Side-chain replacements in a minibinder against VasD

The target is the type VI secretion system protein VasD, from Pseudomonadaceae.

Target sequence: MPKITITAITLTLWLGACGTRAPAPPPAPVPPPPPASTELAAAPAAPGTPPGVVRPAPTVVLLDLQAATDLNPTPDGRAAPLRLRLYELRRGTAFGRADYFALVESPQGSLAADLVDQDELLIQPGQHRRLERRLAEPTRLLGLVAAYRDLDGAVWRLLIEVPAGQTSRHAIRLGRRALVAGSAP

Starting binder sequence: QTITFAEILRSVESAFLGNSEEKFRAFLRKQGFSEKDIEELASNFREYQKNPDPRIMLFLLKNDLLALA

A model of the two together, with the target as the first chain:
């Protein structure tokens, strides 16, 4: 077999665009203590708001990906690597209705304003991967799409709700022919 | 010296859409695939070219390639 490392190098290099999410906001400047007691909670900020205004807490996901040892079998039963796409979404309706090729070949066309960002990984049979991902502020869901060879017989799509402004943990099993959400630890 | 798998898939896609088994074989040989694996993939390449829907056939060919890498 060639010395090509299929999984980590290829997907990491090509999907580095996930790192284009806004970096963690800088530490908020410390405002002087207000001399009068009242804080202006929830008041809408004017355009060009100065430092010290309430900023949304970052949304972070901790993904635990576990691939089955019999992952994505060939017609003769041999386990094979699986391409896994991640979609950051505002809403899940269009993602849930689109066909596989619409999502993979024309994600902007099929998801339009629902699509916030996307990424792709290559997962090996039996692989366990742990990922920490800071999501863009508008993101409310993660869509997962797996390129199972037996596409018609596979559960190739999974939608995960992500609580905004929190760190949340999500276990995901990549089975032989199915993406399955696990229980969060 | 290591070529990424994404580069391999792009070259394979180009050879498939251009219906060039010669380029397909030459590329795989350059990447160090065994002649046995090249023959298996080339056989699939030819079979998939018979179907008028290249989208599904290319999807299958990419899966075949990953399974042998």
């Amino acid at each position: 077999m060639p010395k090509i490392t299929i999984t980590a190098i290829t997907l990491t290099l090509w999907l580095g665009a996930c790192g284009t999410r806004a970096p963690a906001p800088p530490p908020a400047p410390v405002p002087p203590p207000p001399p009068a007691s009242t804080e202006l909670a929830a008041a809408p900020a004017a355009p060009g708001t100065p430092p010290g205004v309430v900023r949304p807490a970052p949304t972070v996901v901790l993904l635990d990906l576990q691939a089955a040892t019999d992952l994505n079998p060939t017609p003769d039963g041999r386990a094979a690597p699986l391409r896994l796409r991640l979609y950051e979404l505002r809403r899940g309706t269009a993602f849930g209705r689109a066909d596989y090729f619409a999502l993979v070949e024309s994600p902007q066309g099929s998801l339009a304003a629902d699509l916030v960002d996307q990424d792709e990984l290559l997962i090996q049979p039996g692989q366990h991967r742990r990922l920490e991902r800071r999501l863009a502020e508008p993101t409310r869901l993660l869509g997962l799409v797996a390129a199972y060879r037996d596409l018609d017989g596979a559960v190739w799509r999974l939608l995960i709700e992500v609580p905004a402004g929190q760190t949340s943990r999500h276990a995901i099993r990549l089975g032989r022919r199915a993406l399955v959400a696990g229980s969060a630890p | 010296q290591t070529i990424t798998f994404a580069e391999i898939l792009r070259s394979v896609e180009s050879a498939f859409l251009g219906n060039s088994e010669e380029k397909f074989r030459a590329f795989l040989r350059k990447q160090g695939f065994s002649e046995k694996d090249i023959e298996e993939l080339a056989s699939n390449f030819r079979e998939y070219q018979k179907n008028p829907d290249p989208r599904i056939m290319l999807f299958l060919l990419k899966n075949d390639l990953l399974a042998l890498a």

Every structure and binding effect described here is a computed prediction, not a measurement.

Is F5T together with D64W an upgrade on the starting binder? No, it is predicted to be a large downgrade. The binder's F5, in helix 1, rests against target I6, while its D64, in helix 4, forms a salt bridge with target R149. Threonine offers less hydrophobic surface, and tryptophan trades a negative charge for bulk. Either could hurt, but the variant cannot be placed reliably on the target, so its contacts are unknown. The starting binder remains the parent sequence, the best design so far and the base for the next step.

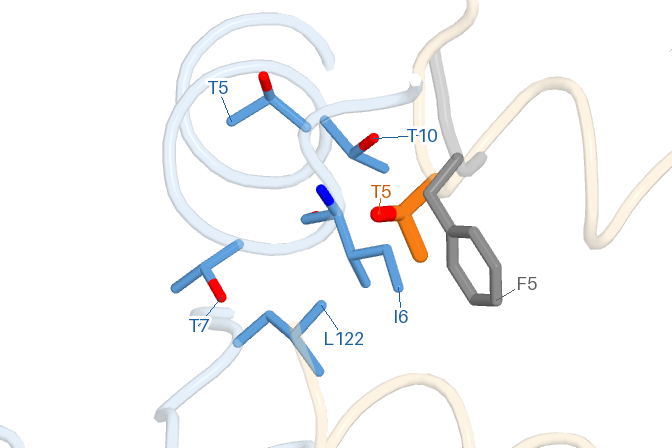
F5T laid onto the parent's pose near target I6, T10 and L122, with the old side chain gray, the new one orange and target residues blue. Each close-up shows one of several predicted models, with close polar atoms joined by dashes; the text counts only contacts that most of the models share.

Would I56N with K62E likely compromise the binder's hold on the target? Yes, the predicted hold is far weaker. In helix 4, K62E turns a like-charge encounter with target R83 into a salt bridge, which looks helpful. However, N56 gives up isoleucine's contact with target F101, the binder shifts, and its L66 comes off R83. These losses may outweigh the new charge pair, though the two replacements cannot be judged separately.

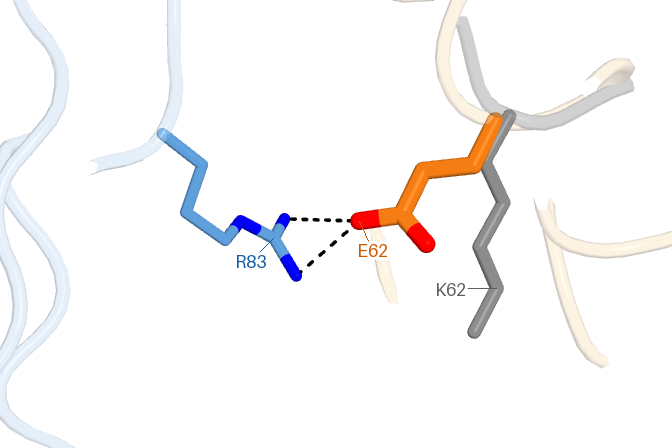
K62E beside target R83.

Does the L68K variant still hold onto the target as well as before? Yes, about as well, according to the prediction. The binder's L68 only grazes target R78, and lysine finds no lasting partner, so there seems little to lose here. The pose moves and binder L60 gains a backbone hydrogen bond to target R149, without a clear benefit. The parent sequence stays.

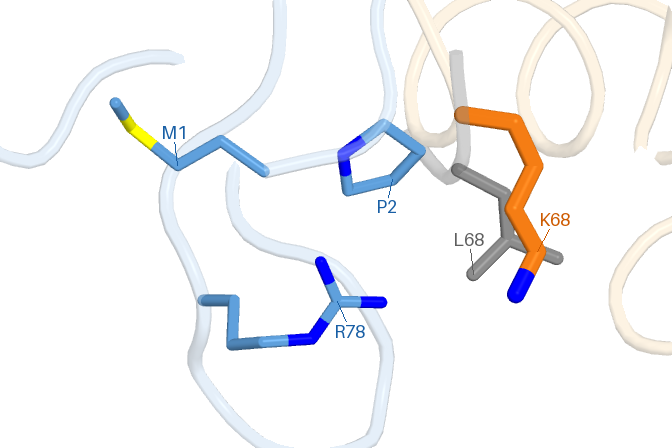
L68K with target M1, P2 and R78.

Is F59H an upgrade? Yes, a large predicted upgrade. The binder's F59, in helix 4, sits among target Y100, F101, A147, Y148, R149 and L151. Histidine keeps much of that packing and adds a hydrogen bond to the backbone of Y148. As the pose adjusts, binder N63 also bonds to the backbone of target A147. The site appears to suit a compact ring that can satisfy a polar backbone group while lying against hydrophobic neighbors. F59H joins the parent sequence.

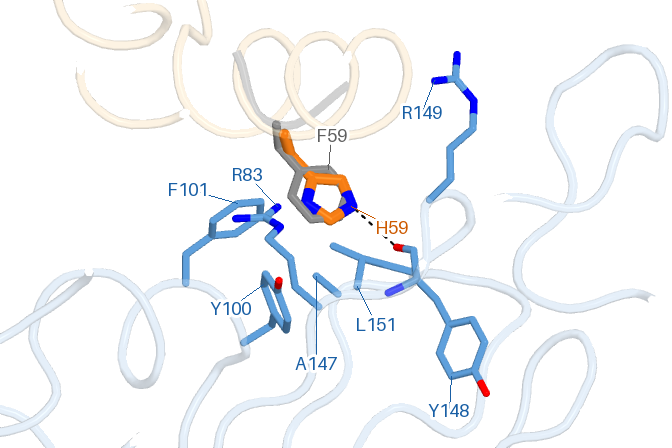
F59H among target Y100, F101, A147, Y148, R149 and L151.

Would I56R with L65I be expected to loosen the binder's hold? Unlikely; the modelled hold tightens. Binder R56 still lies against target F101 and now forms a salt bridge with target D152. Arginine can do both because it has a hydrocarbon stem and a charged tip. Binder position 65, also in helix 4, makes no consistent contact before or after, so I56R is the likelier contributor, although it is not tested alone. Both replacements are carried forward.

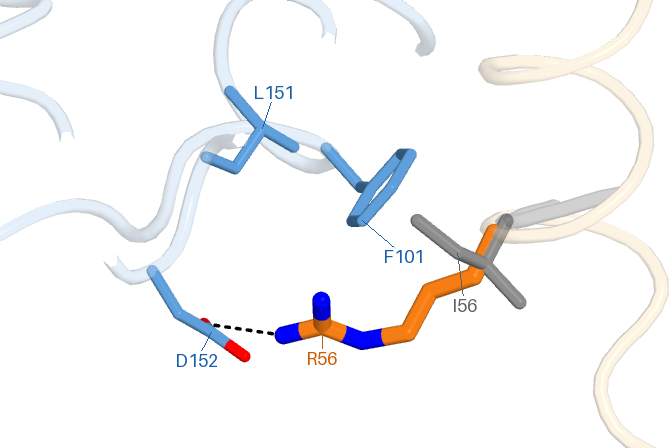
I56R with target F101, L151 and D152.

Does the I8K variant hold on as well as the parent sequence? No, it is predicted to hold on less well. The binder's I8, in helix 1, touches target I4, whereas lysine settles against nothing. The binder moves, gaining salt bridges to target R78 and R149, but its F5 and L9 leave target R83 and its F33 leaves target P2. The lost packing plausibly costs more than the new charge pairs return, and I8K is dropped.

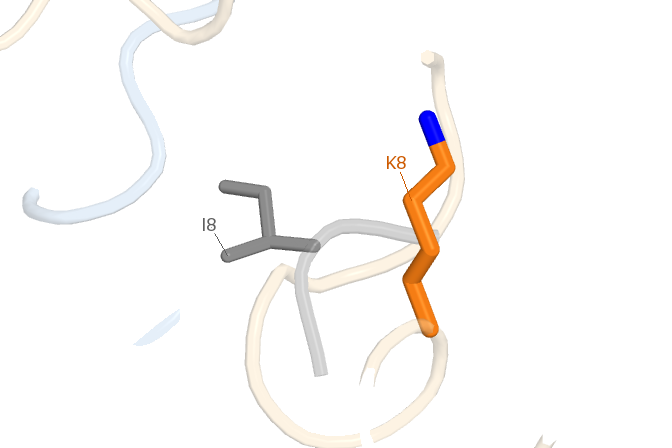
I8K, with the old binder laid onto the new pose and no target residue close enough to draw.

Is T2E an upgrade? No, the prediction makes it more of a sidegrade. In this loop at the binder's N terminus, neither threonine nor glutamate keeps in contact with the target, which may be why the added charge matters little. Binder F5 picks up a contact with target I6, but the parent sequence is unchanged.

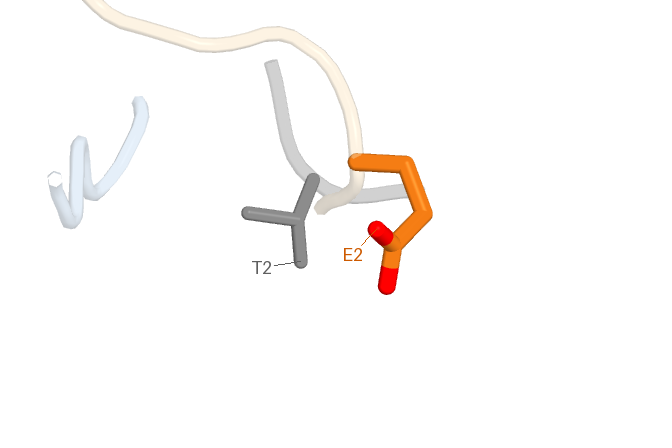
T2E, with the old binder laid onto the new pose and no target residue within drawing range.

Would T2L with A69L likely compromise the hold? Unlikely; the computed hold stays about the same. At one end of the binder, L2 brushes target I4, while at the other, L69 loses the contact alanine has with that residue. The shifted pose also adds a backbone hydrogen bond from binder L60 to target R149 and separates binder F33 from target P2. Extra hydrophobic bulk at the ends seems to buy nothing, and neither replacement is kept.

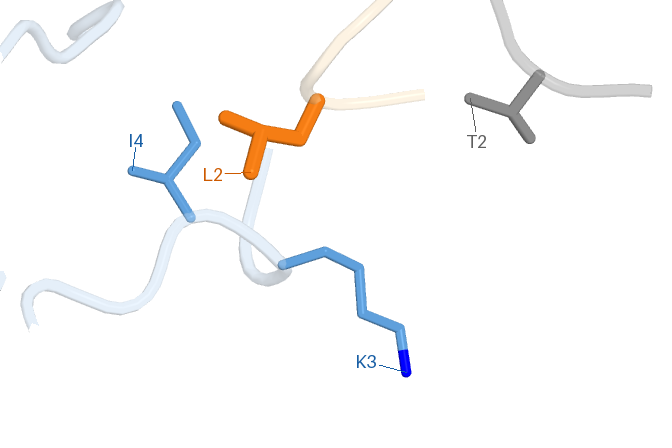
T2L near target K3 and I4, with the old binder laid onto the new pose.

Does a variant with F5L and H59F still hold on as well as before? No, its predicted grip is weaker. Phenylalanine fills the same site as binder H59 but cannot make its hydrogen bond to the backbone of target Y148. Meanwhile, binder position 5 moves from target R83 to L122, and the binder's F33 and K62 lose packing contacts. Given the earlier F59H result, the missing hydrogen bond is the natural suspect, though this step alone cannot establish that. The pair is set aside.

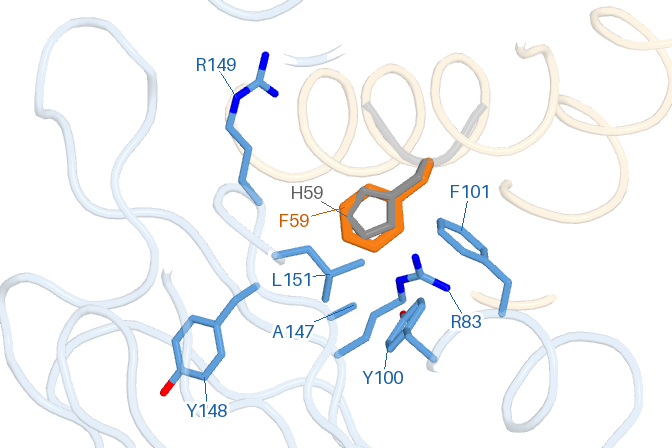
H59F among target Y100, F101, Y148 and L151, with the old binder laid onto the new pose.

Is F5N an upgrade? No, it is a predicted sidegrade. The binder's F5 leans on target R83, and after a shift in pose the asparagine meets target L122 instead. That a small polar residue does about as well suggests the aromatic ring is dispensable here. The parent sequence keeps F5.

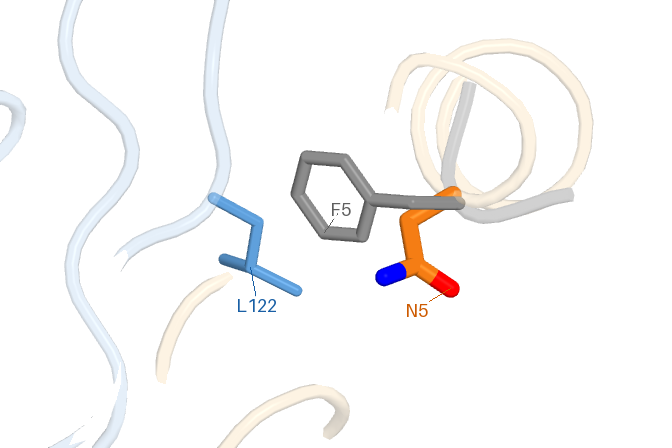
F5N beside target L122, with the old binder laid onto the new pose.

Would F5L alone be likely to weaken the hold? Probably not; the modelled hold is much the same. The binder repositions, and leucine exchanges the contact with target R83 for hydrophobic ones with target L11 and L122. It is not adopted, but its neutrality points to H59F as the cause of the loss when the two come together.

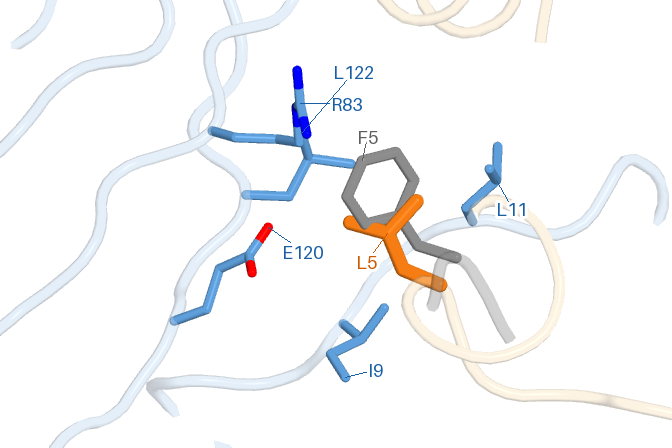
F5L near target L11, R83 and L122, with the old binder laid onto the new pose.

Does the binder hold on as well with R56E and H59S? No, it is expected to hold on far less well. No dependable pose emerges, so any explanation rests on the old contacts. Glutamate would put a negative charge where binder R56 pairs with target D152, and serine is probably too small to replace the histidine ring against target Y100, F101 and L151. The blame cannot be divided, and neither replacement goes forward.

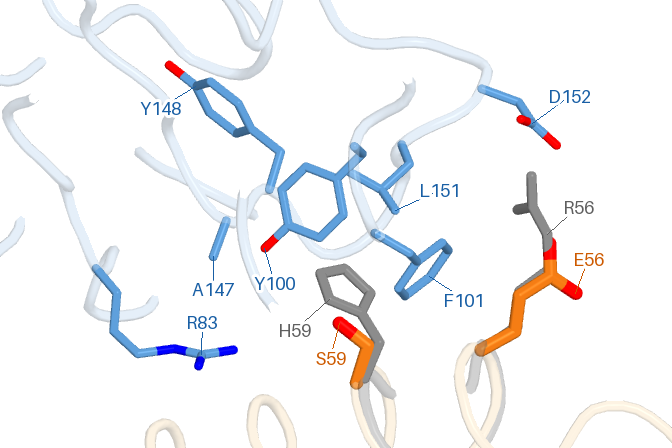
R56E and H59S laid onto the parent's pose near target Y100, F101, L151 and D152.

Is H59Y an upgrade? No, the prediction is a large downgrade. Tyrosine keeps histidine's neighbors and hydrogen bonds to the backbone of both A147 and Y148 on the target, so the local contacts do not explain the result. The larger ring may force a less favorable placement: the binder shifts, its L9 leaves target R83, and its Y48 loses a hydrogen bond to target R149. New salt bridges to target R78 and R149 apparently fail to compensate, as with I8K. H59 stays.

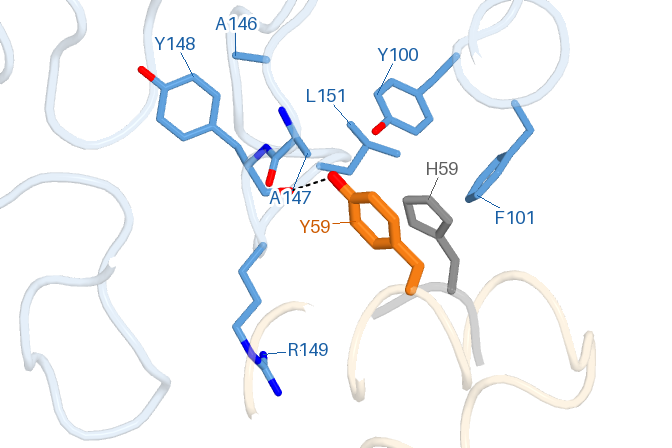
H59Y among target Y100, F101, A147 and Y148, with the old binder laid onto the new pose.

Would L9E with R56L likely compromise the hold? Unlikely; it is predicted to stay about level. In helix 1, binder position 9 goes from simply touching target R83 to forming salt bridges with both R83 and R85. In helix 4, L56 loses the bridge to target D152 and only skims target F101, while binder K62 and L66 move off R83. A gain in one place may be cancelling a loss in the other. The parent sequence stands.

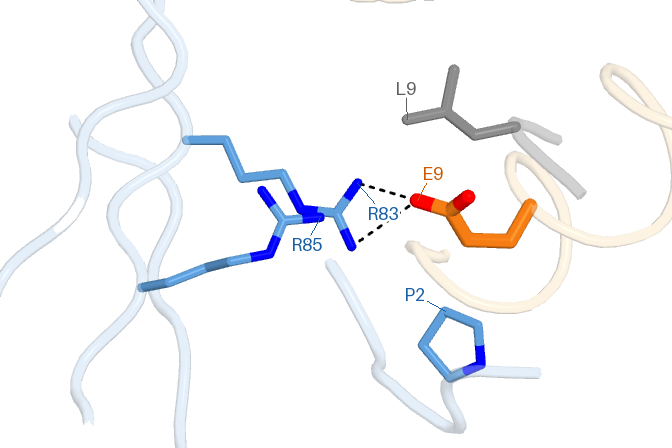
L9E with target P2, R83 and R85.

Does a variant with I8F and L9D still hold onto the target as well? Yes, and the prediction is that it holds even better. Binder D9 replaces leucine's packing against target R83 with a salt bridge, while F8 makes only light contact with target L11 and R83 in place of isoleucine's contact with target I4. In the shifted pose, binder F33 leaves target P2, and binder K62 no longer sits by the like charge of R83. Better charge matching is a plausible reason for the gain, but neither replacement is tested alone. Both enter the parent sequence.

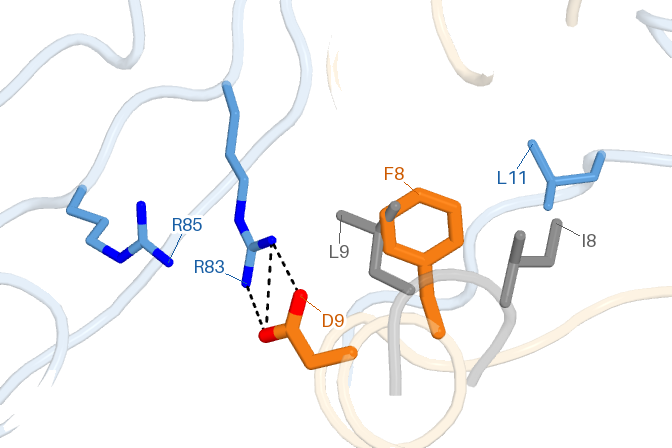
I8F and L9D near target L11, R83 and R85, with the old binder laid onto the new pose.

Is A69T an upgrade? No, it is computed to be more of a sidegrade. The binder's C-terminal alanine has no stable partner in this parent, and threonine just reaches target P81. So slight a touch probably adds little, and A69 is retained.

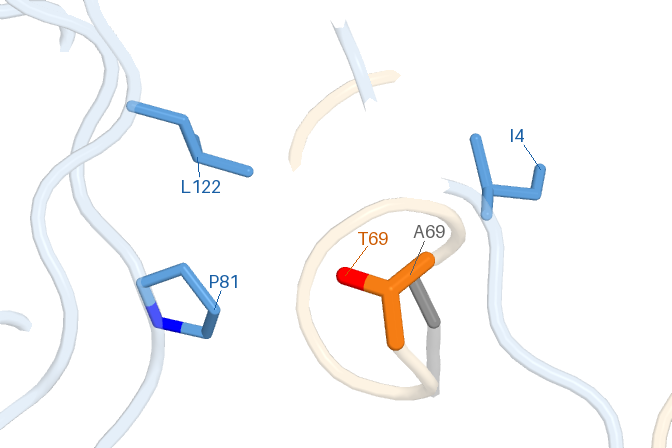
A69T near target I4, P81 and L122, with the old binder laid onto the new pose.

Would F5V be expected to compromise the hold? No, the predicted hold hardly changes. In this parent, binder F5 lies against target R83, E120, L121 and L122, and valine keeps only E120. The pose shifts, returning binder L66 to target R83 but also bringing binder K62 near that positive charge. As with asparagine and leucine, the interface seems able to rearrange around a smaller residue at position 5. The replacement is not kept.

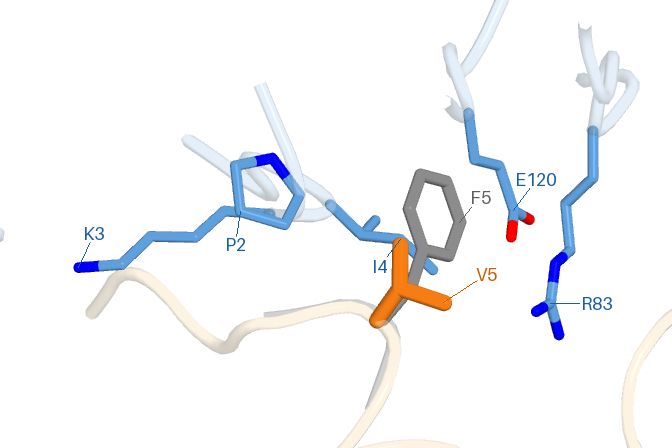
F5V near target I4, R83 and E120, with the old binder laid onto the new pose.

The best design of the series carries I8F, L9D, I56R, F59H and L65I. It is predicted to bind far better than the starting binder, and its interface is modelled with confidence.

Final binder sequence: QTITFAEFDRSVESAFLGNSEEKFRAFLRKQGFSEKDIEELASNFREYQKNPDPRRMLHLLKNDILALA

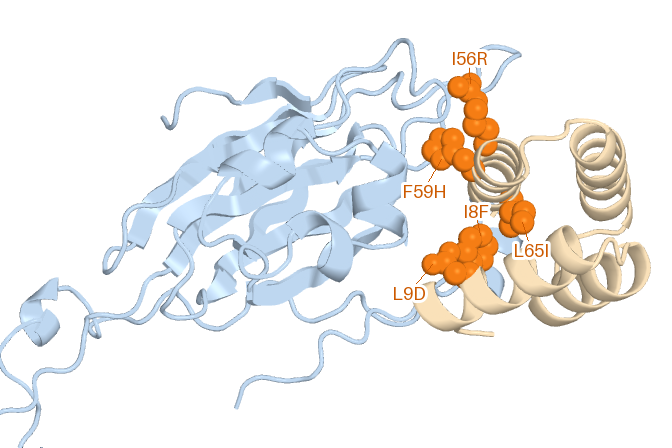
The final complex, with the target pale blue, the binder pale orange and the side chains that differ from the start as orange spheres.

The predictions favor a binder anchored through helix 4, with the clearest preference at position 59. Histidine there fits against target Y100, F101, A147, R149 and L151 and hydrogen bonds to the backbone of Y148. Phenylalanine lacks that bond and tyrosine may be too large, so both are best avoided. At binder position 56, arginine appears well suited to spanning target F101 and D152, although the evidence comes only from paired replacements. Pairs containing asparagine or glutamate there fare very poorly, while leucine breaks even alongside L9E.

Around that anchor, the modelled binder surrounds target R149 with a hydrogen bond from Y48, packing from L60 and N63, and a salt bridge from D64. Its N63 also bonds to target N72 and the backbone of A147, its R55 meets target F101 and E105, and its L66 rests on target L122. None of these binder residues is varied alone, so keeping them is a cautious reading of the structure.

In helix 1, the predictions favor an acidic residue at position 9 facing target R83, paired in the best design with phenylalanine at position 8, where lysine is unfavorable. Binder position 5 tolerates asparagine, leucine and valine, and the replacements tried at 2, 68 and 69 make little difference. An added salt bridge is no guarantee of a better predicted hold, especially when the binder shifts and gives up packing elsewhere.